# Designing a minibinder against the chaperone Skp

The binder covers a helical surface of the chaperone protein Skp, where aromatic and aliphatic side chains lie among glutamines and charged residues. It is a 64-residue minibinder that lays two helices against this surface.

Target sequence: MKVLMKTTIAAALLSTAFFANAAEAQQKIGVVSMQNVLQQLPQAQEISARLQEEFADDFAELEKMTTELQGLQEKAERDAQIMSPSERLDLSREIELLETRRQLKYKALREDSERRQQEERNKLMRDIVREAQALAQAQGFDMMLNDGSVLYATDALDMTDEVLAKMTGGN

Starting binder: SEELEAVLASLSRAISAQFARIREVRERGKTPENIAETNRLWNEFLGLLSAYDEVVERIARARQ

Folding the sequences together gives this model.
């Protein structure tokens, strides 16, 4: 009876040691939310501010075209009864030309702004990937995942805040 | 059509109002709050331009 009890205790202790060693052999997989890093980076807000300055002259030109167009339209209404048929036609053609030029400028500004924003966002995303890779190597992660299909990770594996801190000069 | 032309005129007024709002906030200074507000207003302005261009294209198709 006493020998059987001692044998059972020894087997239980060996089993515990075995499970502890198996737990240490697991792969280390990190998770980063690329979207959360992108949204919180001051550099992302700086992209929009820089693009507004990049397009400031286009913005001013559109404002001037709008003011000029309003002035011509008001003239057409105010002076309709005192203008000759040829003067009315000339003014109508001037209005139409200015409207067409403003429409083309609207289109160009939108397309250029969208392209430039995407270009700057892509550069920033590449920088985030670079920092995530450096963090993974420095902390011994075997793999780093974007959080797109990750439903859960412990705080120890979620490196989003550390990537964000590295990119904002927190090191 | 006359409905599409009325929408275009309404968008033109909204675009002009958005210009004024952006300029107004910029003139208050470059605080973080004002920068964030002008960024939001700028994105809305680009949306108005997209809507304007879409209506122009619809008018062009109706004339074919």
């Amino acid at each position: 009876m006493k020998v059987l009890m001692k044998t059972t205790i020894a087997a239980a202790l060996l089993s515990t040691a075995f499970f502890a060693n198996a737990a240490e052999a697991q792969q280390k997989i990190g998770v980063v939310s690329m979207q959360n890093v992108l949204q919180q980076l001051p550099q992302a807000q700086e992209i929009s501010a820089r693009l507004q300055e990049e397009f400031a002259d286009d913005f001013a030109e559109l404002e001037k075209m709008t003011t000029e167009l309003q002035g011509l339209q008001e003239k057409a209404e105010r002076d309709a009864q005192i203008m000759s048929p040829s003067e009315r036609l000339d003014l109508s053609r001037e209005i139409e030309l200015l409207e067409t030029r403003r429409q083309l400028k609207y289109k160009a500004l939108r397309e250029d702004s969208e392209r430039r924003q995407q270009e700057e966002r892509n550069k920033l995303m590449r920088d985030i990937v670079r920092e995530a890779q450096a963090l993974a190597q420095a902390q011994g992660f075997d793999m780093m995942l974007n959080d797109g299909s990750v439903l859960y990770a412990t705080d120890a594996l979620d490196m989003t805040d550390e990537v964000l801190a590295k990119m904002t000069g927190g090191n | 059509s006359e409905e599409l032309e009325a929408v275009l005129a309404s968008l033109s007024r909204a675009i002009s109002a958005q210009f004024a709002r952006i300029r107004e906030v910029r003139e208050r200074g470059k605080t973080p709050e004002n920068i964030a507000e002008t960024n939001r207003l700028w994105n809305e302005f680009l949306g108005l331009l997209s809507a304007y261009d879409e209506v122009v294209e619809r008018i062009a198709r109706a004339r074919q």

All structures and effects on binding described here come from computational prediction, not from experiments. Each variant is made from the working design, the best so far, and compared with it. Target residues are marked as Skp's, and all others belong to the binder.

## 1. Position 15

Mutating I to F at position 15 makes predicted binding weaker. Either side chain rests against Skp Y106 from the first helix, so the ring finds no new partner, and the contacts alone do not explain the loss.

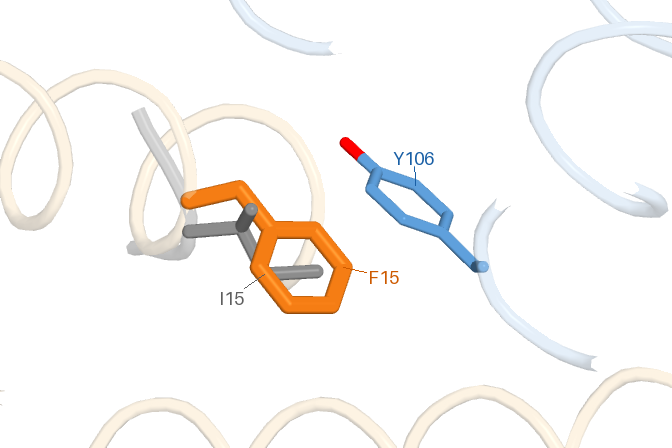
I to F at position 15 beside Skp Y106, with the old side chain gray, the new one orange and the target blue. Dashes in these pictures mark polar contacts in a single prediction; the text follows the consensus of the predictions, so the two can differ.

## 2. Position 49

L to A at position 49 brings a large predicted loss. The leucine, in the second helix, nestles against Skp Y106, L109 and R110, whereas the variant cannot be placed reliably. A methyl group is probably too small to fill that space.

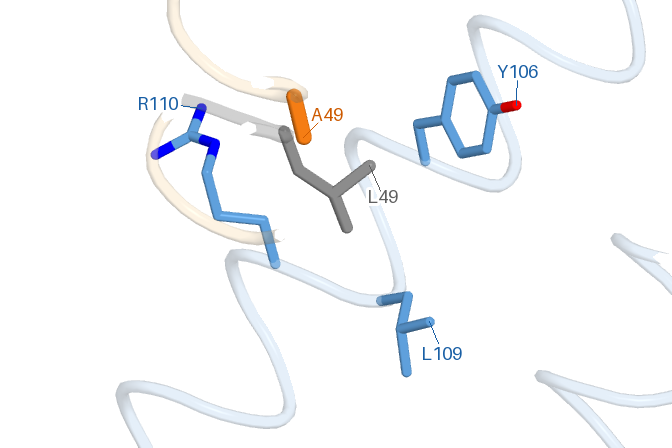
L to A at position 49, with Skp Y106, L109 and R110.

## 3. Position 39

With N to I at position 39, the design ranks worse. This second-helix asparagine touches Skp S48 and hydrogen bonds to Skp Q52 and the backbone of Skp Q45. Isoleucine only leans on Skp Q45, and the bond from R26 to Skp Q52 also disappears. Nonpolar contact seems a poor substitute for this polar network.

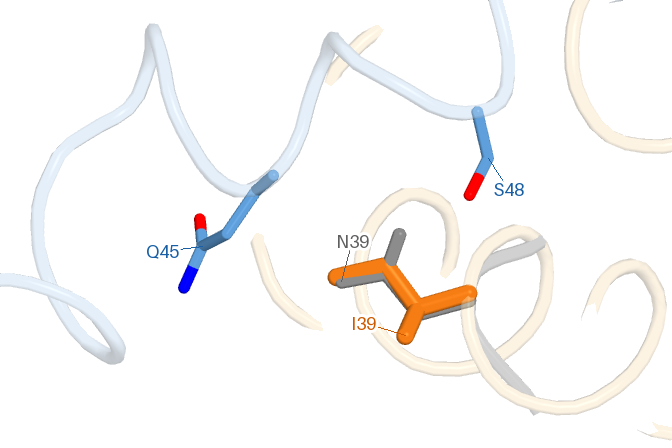
N to I at position 39 near Skp Q45 and S48, with the old binder laid onto the new pose.

## 4. Positions 19, 45 and 52

Combining F to S at position 19, F to H at position 45 and Y to P at position 52 is far inferior by the score. The original rings cover Skp F59, L62, Q103, Y106 and L109, and no dependable complex emerges without them. Lost hydrophobic packing and a proline within a helix could each contribute, but their effects cannot be separated.

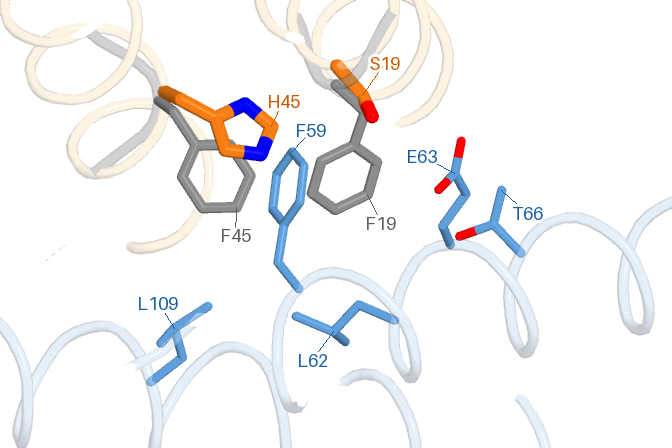
F to S at position 19 and F to H at position 45, overlaid on the earlier pose near Skp F59, L62 and L109.

## 5. Position 49

Predicted binding is weaker after L to V at position 49. Valine keeps leucine's contact with Skp Y106 and R110 but misses Skp L109, which suggests that reach matters here.

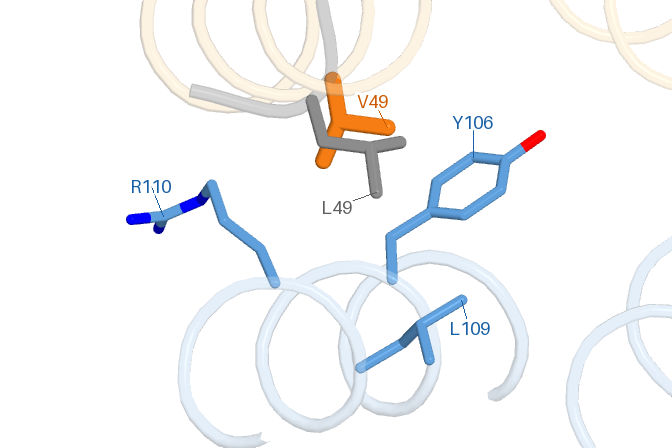
L to V at position 49, with Skp Y106, L109 and R110.

## 6. Position 35

I to N at position 35 gives a predicted gain and enters the working design. In the second helix, isoleucine only grazes Skp A49, and asparagine just brushes Skp Q45, E46 and A49. Elsewhere, T38 settles against Skp A49 and W42 hydrogen bonds to Skp Q117, while N39 loses its bond to the backbone of Skp Q45. The benefit may therefore be indirect.

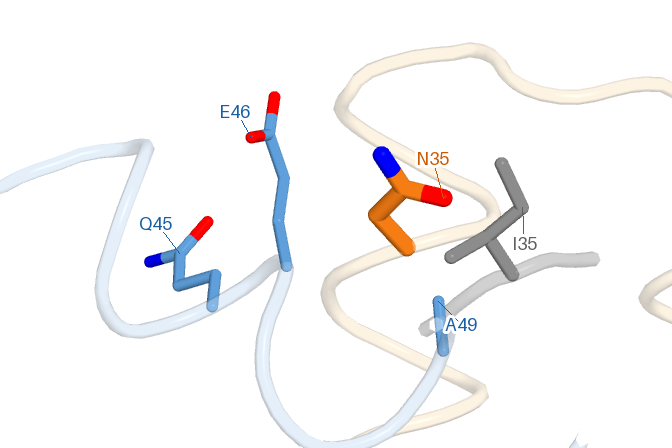
I to N at position 35, with Skp Q45, E46 and A49.

## 7. Position 49

Repeated in the design carrying N35, L to V at position 49 ranks far worse. Leucine still meets Skp Y106, L109 and R110, but the valine variant's placement is now uncertain. The cost of a mutation apparently depends on the surrounding sequence.

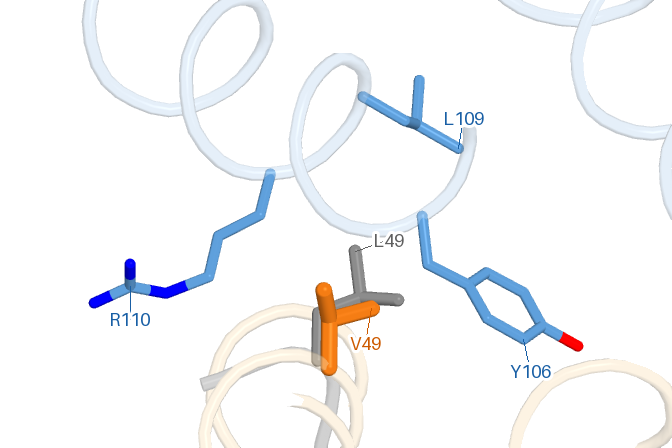
L to V at position 49 beside Skp Y106, L109 and R110.

## 8. Position 45

The variant with F to S at position 45 is inferior by the score. Phenylalanine reaches Skp F59 and L109 from the second helix, while serine holds no consistent contact. New hydrogen bonds from T38 and N39 to Skp Q52 seem not to make up for the missing hydrophobic ring.

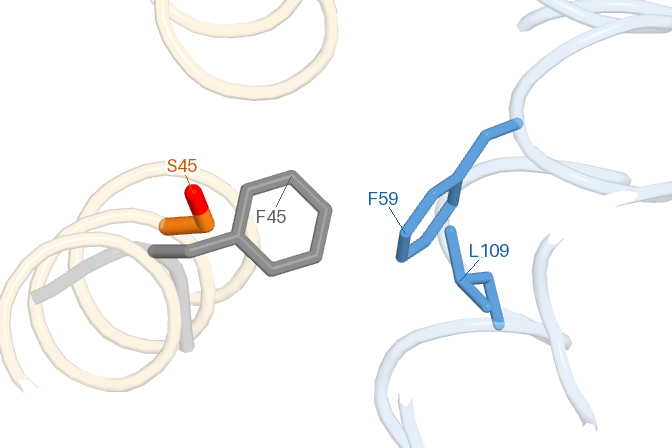
F to S at position 45, with Skp F59 and L109.

## 9. Position 8

After L to E at position 8, predicted binding is stronger, and the mutation is kept. Leucine, early in the first helix, hardly reaches Skp Q103. Glutamate hydrogen bonds to that residue and forms a salt bridge with Skp R102, so a carboxylate appears better matched to this polar, positively charged spot.

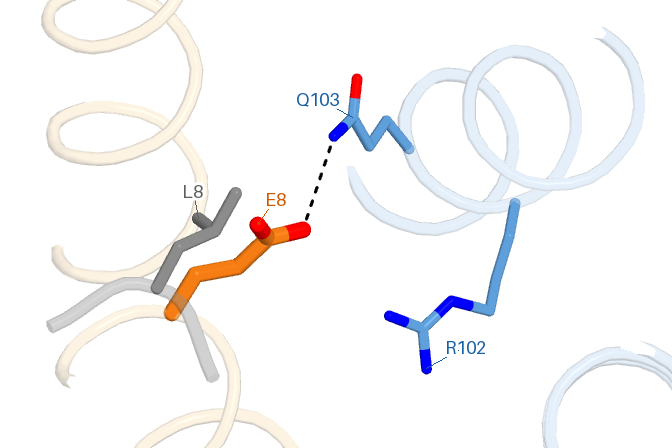
L to E at position 8, with Skp R102 and Q103.

## 10. Position 49

L to I at position 49 leaves predicted binding much weaker. Isoleucine retains Skp Y106 but loses Skp L109 and R110. The binder also shifts, and hydrogen bonds from E8 to Skp Q103 and from S12 to Skp Y106 break. Because leucine and isoleucine are the same size, branching close to the backbone is the likely problem, as it may be for valine.

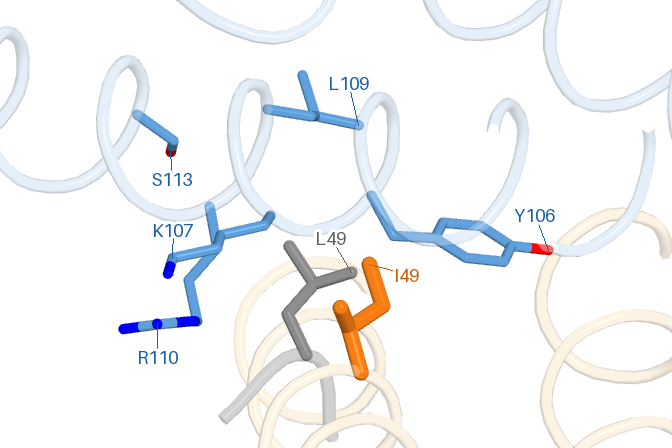
L to I at position 49, with Skp Y106, K107, L109, R110 and S113.

## 11. Position 53

A large predicted loss follows D to W at position 53. This second-helix aspartate forms salt bridges with Skp K107 and R110, whereas tryptophan merely lies against Skp K107. A bulky neutral ring apparently cannot replace the charge pairing.

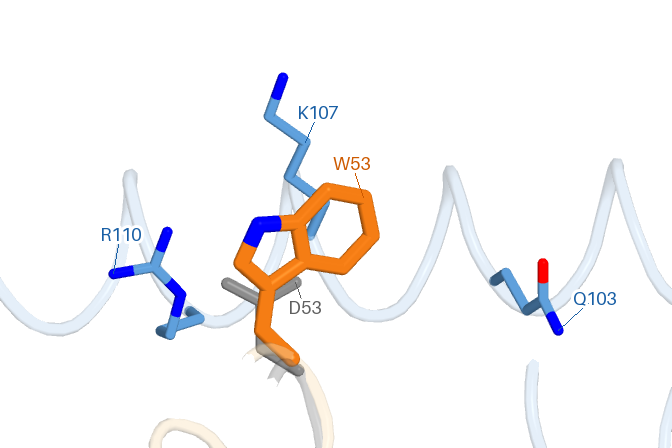
D to W at position 53, with Skp Q103, K107 and R110.

## 12. Positions 19, 38 and 52

Together, F to R at position 19, T to A at position 38 and Y to H at position 52 rank worse. Like phenylalanine, arginine contacts Skp F59 from the first helix, and it adds a salt bridge to Skp E63 and a hydrogen bond to the backbone of Skp A56. In the second helix, alanine gives up threonine's packing against Skp S48 and A49, and histidine keeps Skp Y106 but loses Skp Q103. No single mutation can be blamed.

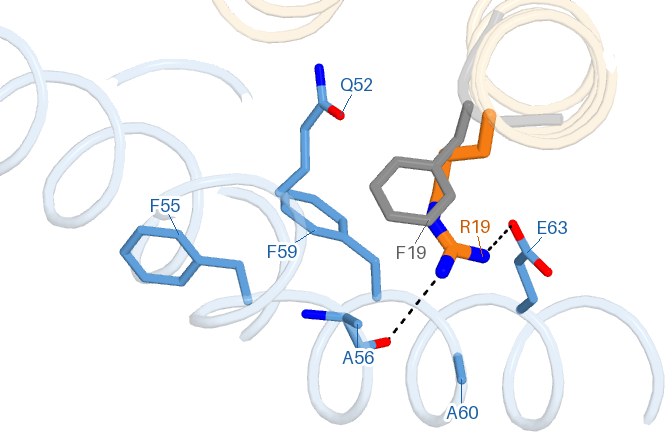
F to R at position 19, with Skp Q52, A56, F59 and E63.

## 13. Positions 19, 50 and 52

Together, F to R at position 19, S to R at position 50 and Y to H at position 52 rank better, and all are carried forward. R19 again engages Skp A56, F59 and E63, now touching Skp A60 too, and H52 stays against Skp Y106. Where serine scarcely meets Skp R110, R50 lies along it and forms a salt bridge with Skp E114.

This variant differs from the previous one in both gaining R50 and retaining T38, so either or both could explain the reversal.

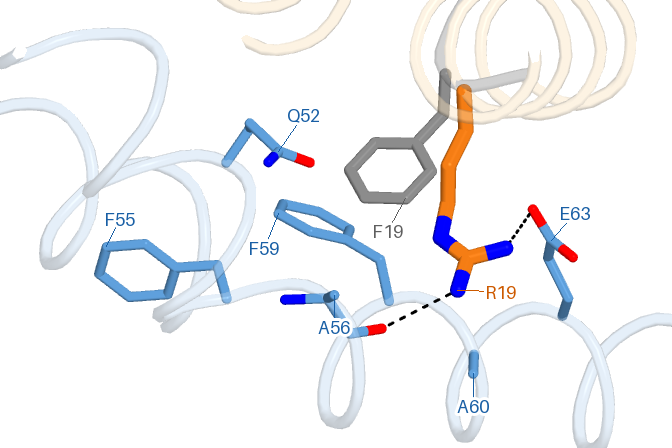
F to R at position 19, with Skp A56, F59, A60 and E63.

## 14. Position 19

R to M at position 19 produces a predicted loss. Methionine contacts Skp F59, L62 and E63 but cannot make arginine's salt bridge or its bond to the target backbone. Farther away, E8 loses its salt bridge with Skp R102. The flexible nonpolar chain may offer too little packing in return.

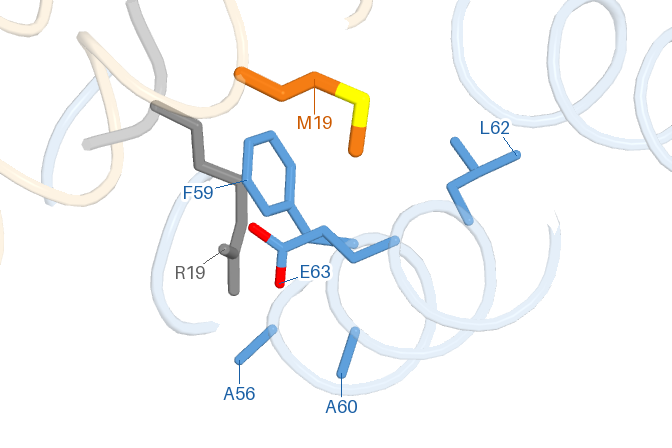
R to M at position 19, with Skp A56, F59, L62 and E63.

## 15. Position 53

With D to F at position 53, the variant is far inferior by the score. Aspartate pairs with Skp R110, while phenylalanine yields no trustworthy arrangement of the complex. As with tryptophan, the cause could be lost charge, added bulk or both.

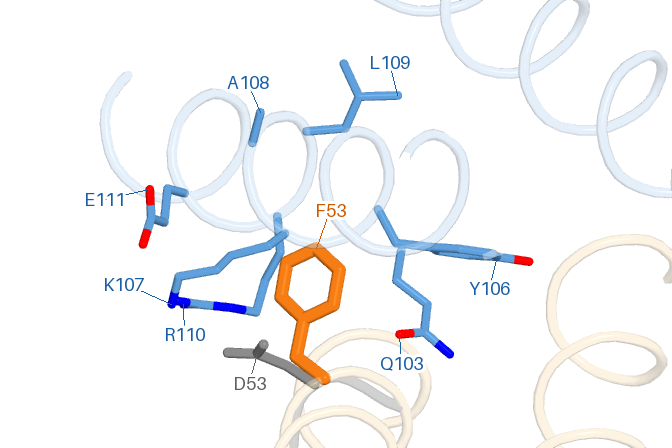
D to F at position 53, overlaid on the earlier pose near Skp Y106, K107 and R110.

## 16. Position 19

Predicted binding is about the same after R to W at position 19. Tryptophan gives up arginine's polar links to Skp A56 and E63 and spreads across Skp Q52, F55, A56 and F59. Its broad ring may compensate in a way methionine cannot. The working design keeps R19.

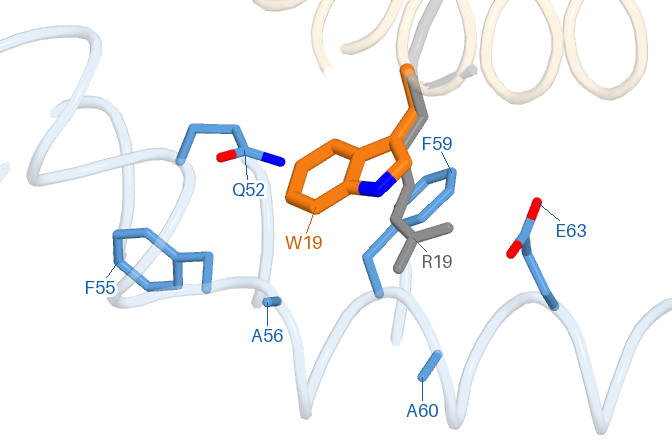
R to W at position 19, with Skp Q52, F55, A56, F59 and E63.

## 17. Position 57

E to R at position 57 leaves the ranking essentially unchanged, so E57 stays. Glutamate, late in the second helix, forms a salt bridge with Skp K107, while arginine puts a like charge near Skp R110. The contacts do not explain why this is tolerated.

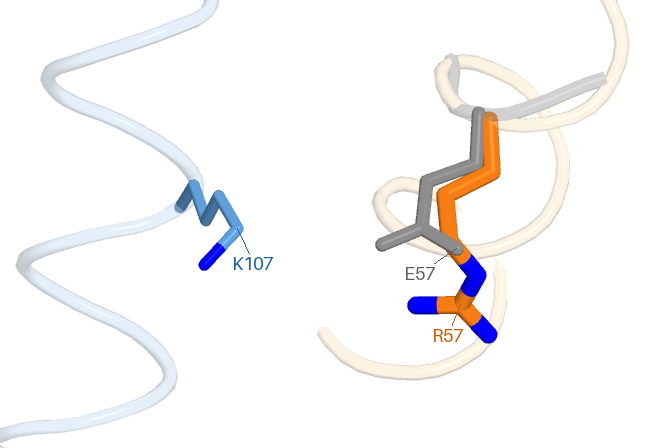
E to R at position 57, with Skp K107.

## The resulting design and what Skp wants

Variant 13 is the best overall, ranking far better than the start, with a confidently predicted interface. It carries E8, R19, N35, R50 and H52.

Final binder: SEELEAVEASLSRAISAQRARIREVRERGKTPENNAETNRLWNEFLGLLRAHDEVVERIARARQ

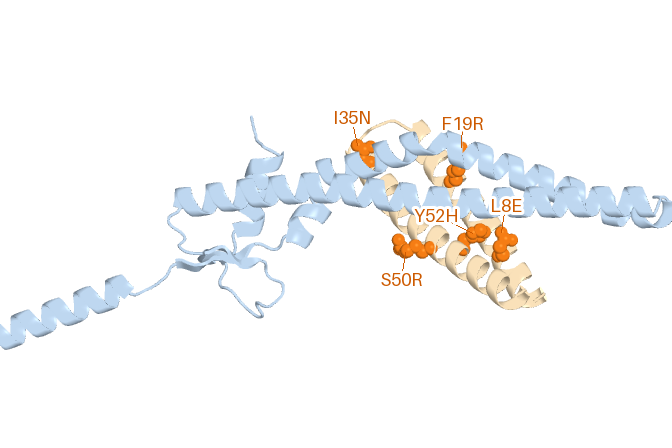
The final complex, with Skp pale blue, the binder pale orange and side chains that differ from the start as orange spheres.

The predictions favor a hydrophobic center. Leucine at position 49 fits against Skp F59, Y106 and R110, and phenylalanine at position 45 helps cover Skp F59. W42 also packs broadly around Skp L51, Q52 and F55, although no variant tests it. Position 19 accepts either arginine, which combines packing with polar bonds, or the wide ring of tryptophan.

Around that center, the predictions favor aspartate at position 53 facing Skp R110, glutamate at position 8 facing Skp R102, and asparagines at positions 35 and 39. Arginine at position 50 complements Skp E114, though it is supported only as part of a combination. Not every salt bridge matters equally, since position 57 tolerates charge reversal.

The changes to avoid, according to the predictions, are shorter or beta-branched side chains at position 49, aromatic rings at position 53, serine at position 45, isoleucine at position 39, methionine at position 19 and phenylalanine at position 15.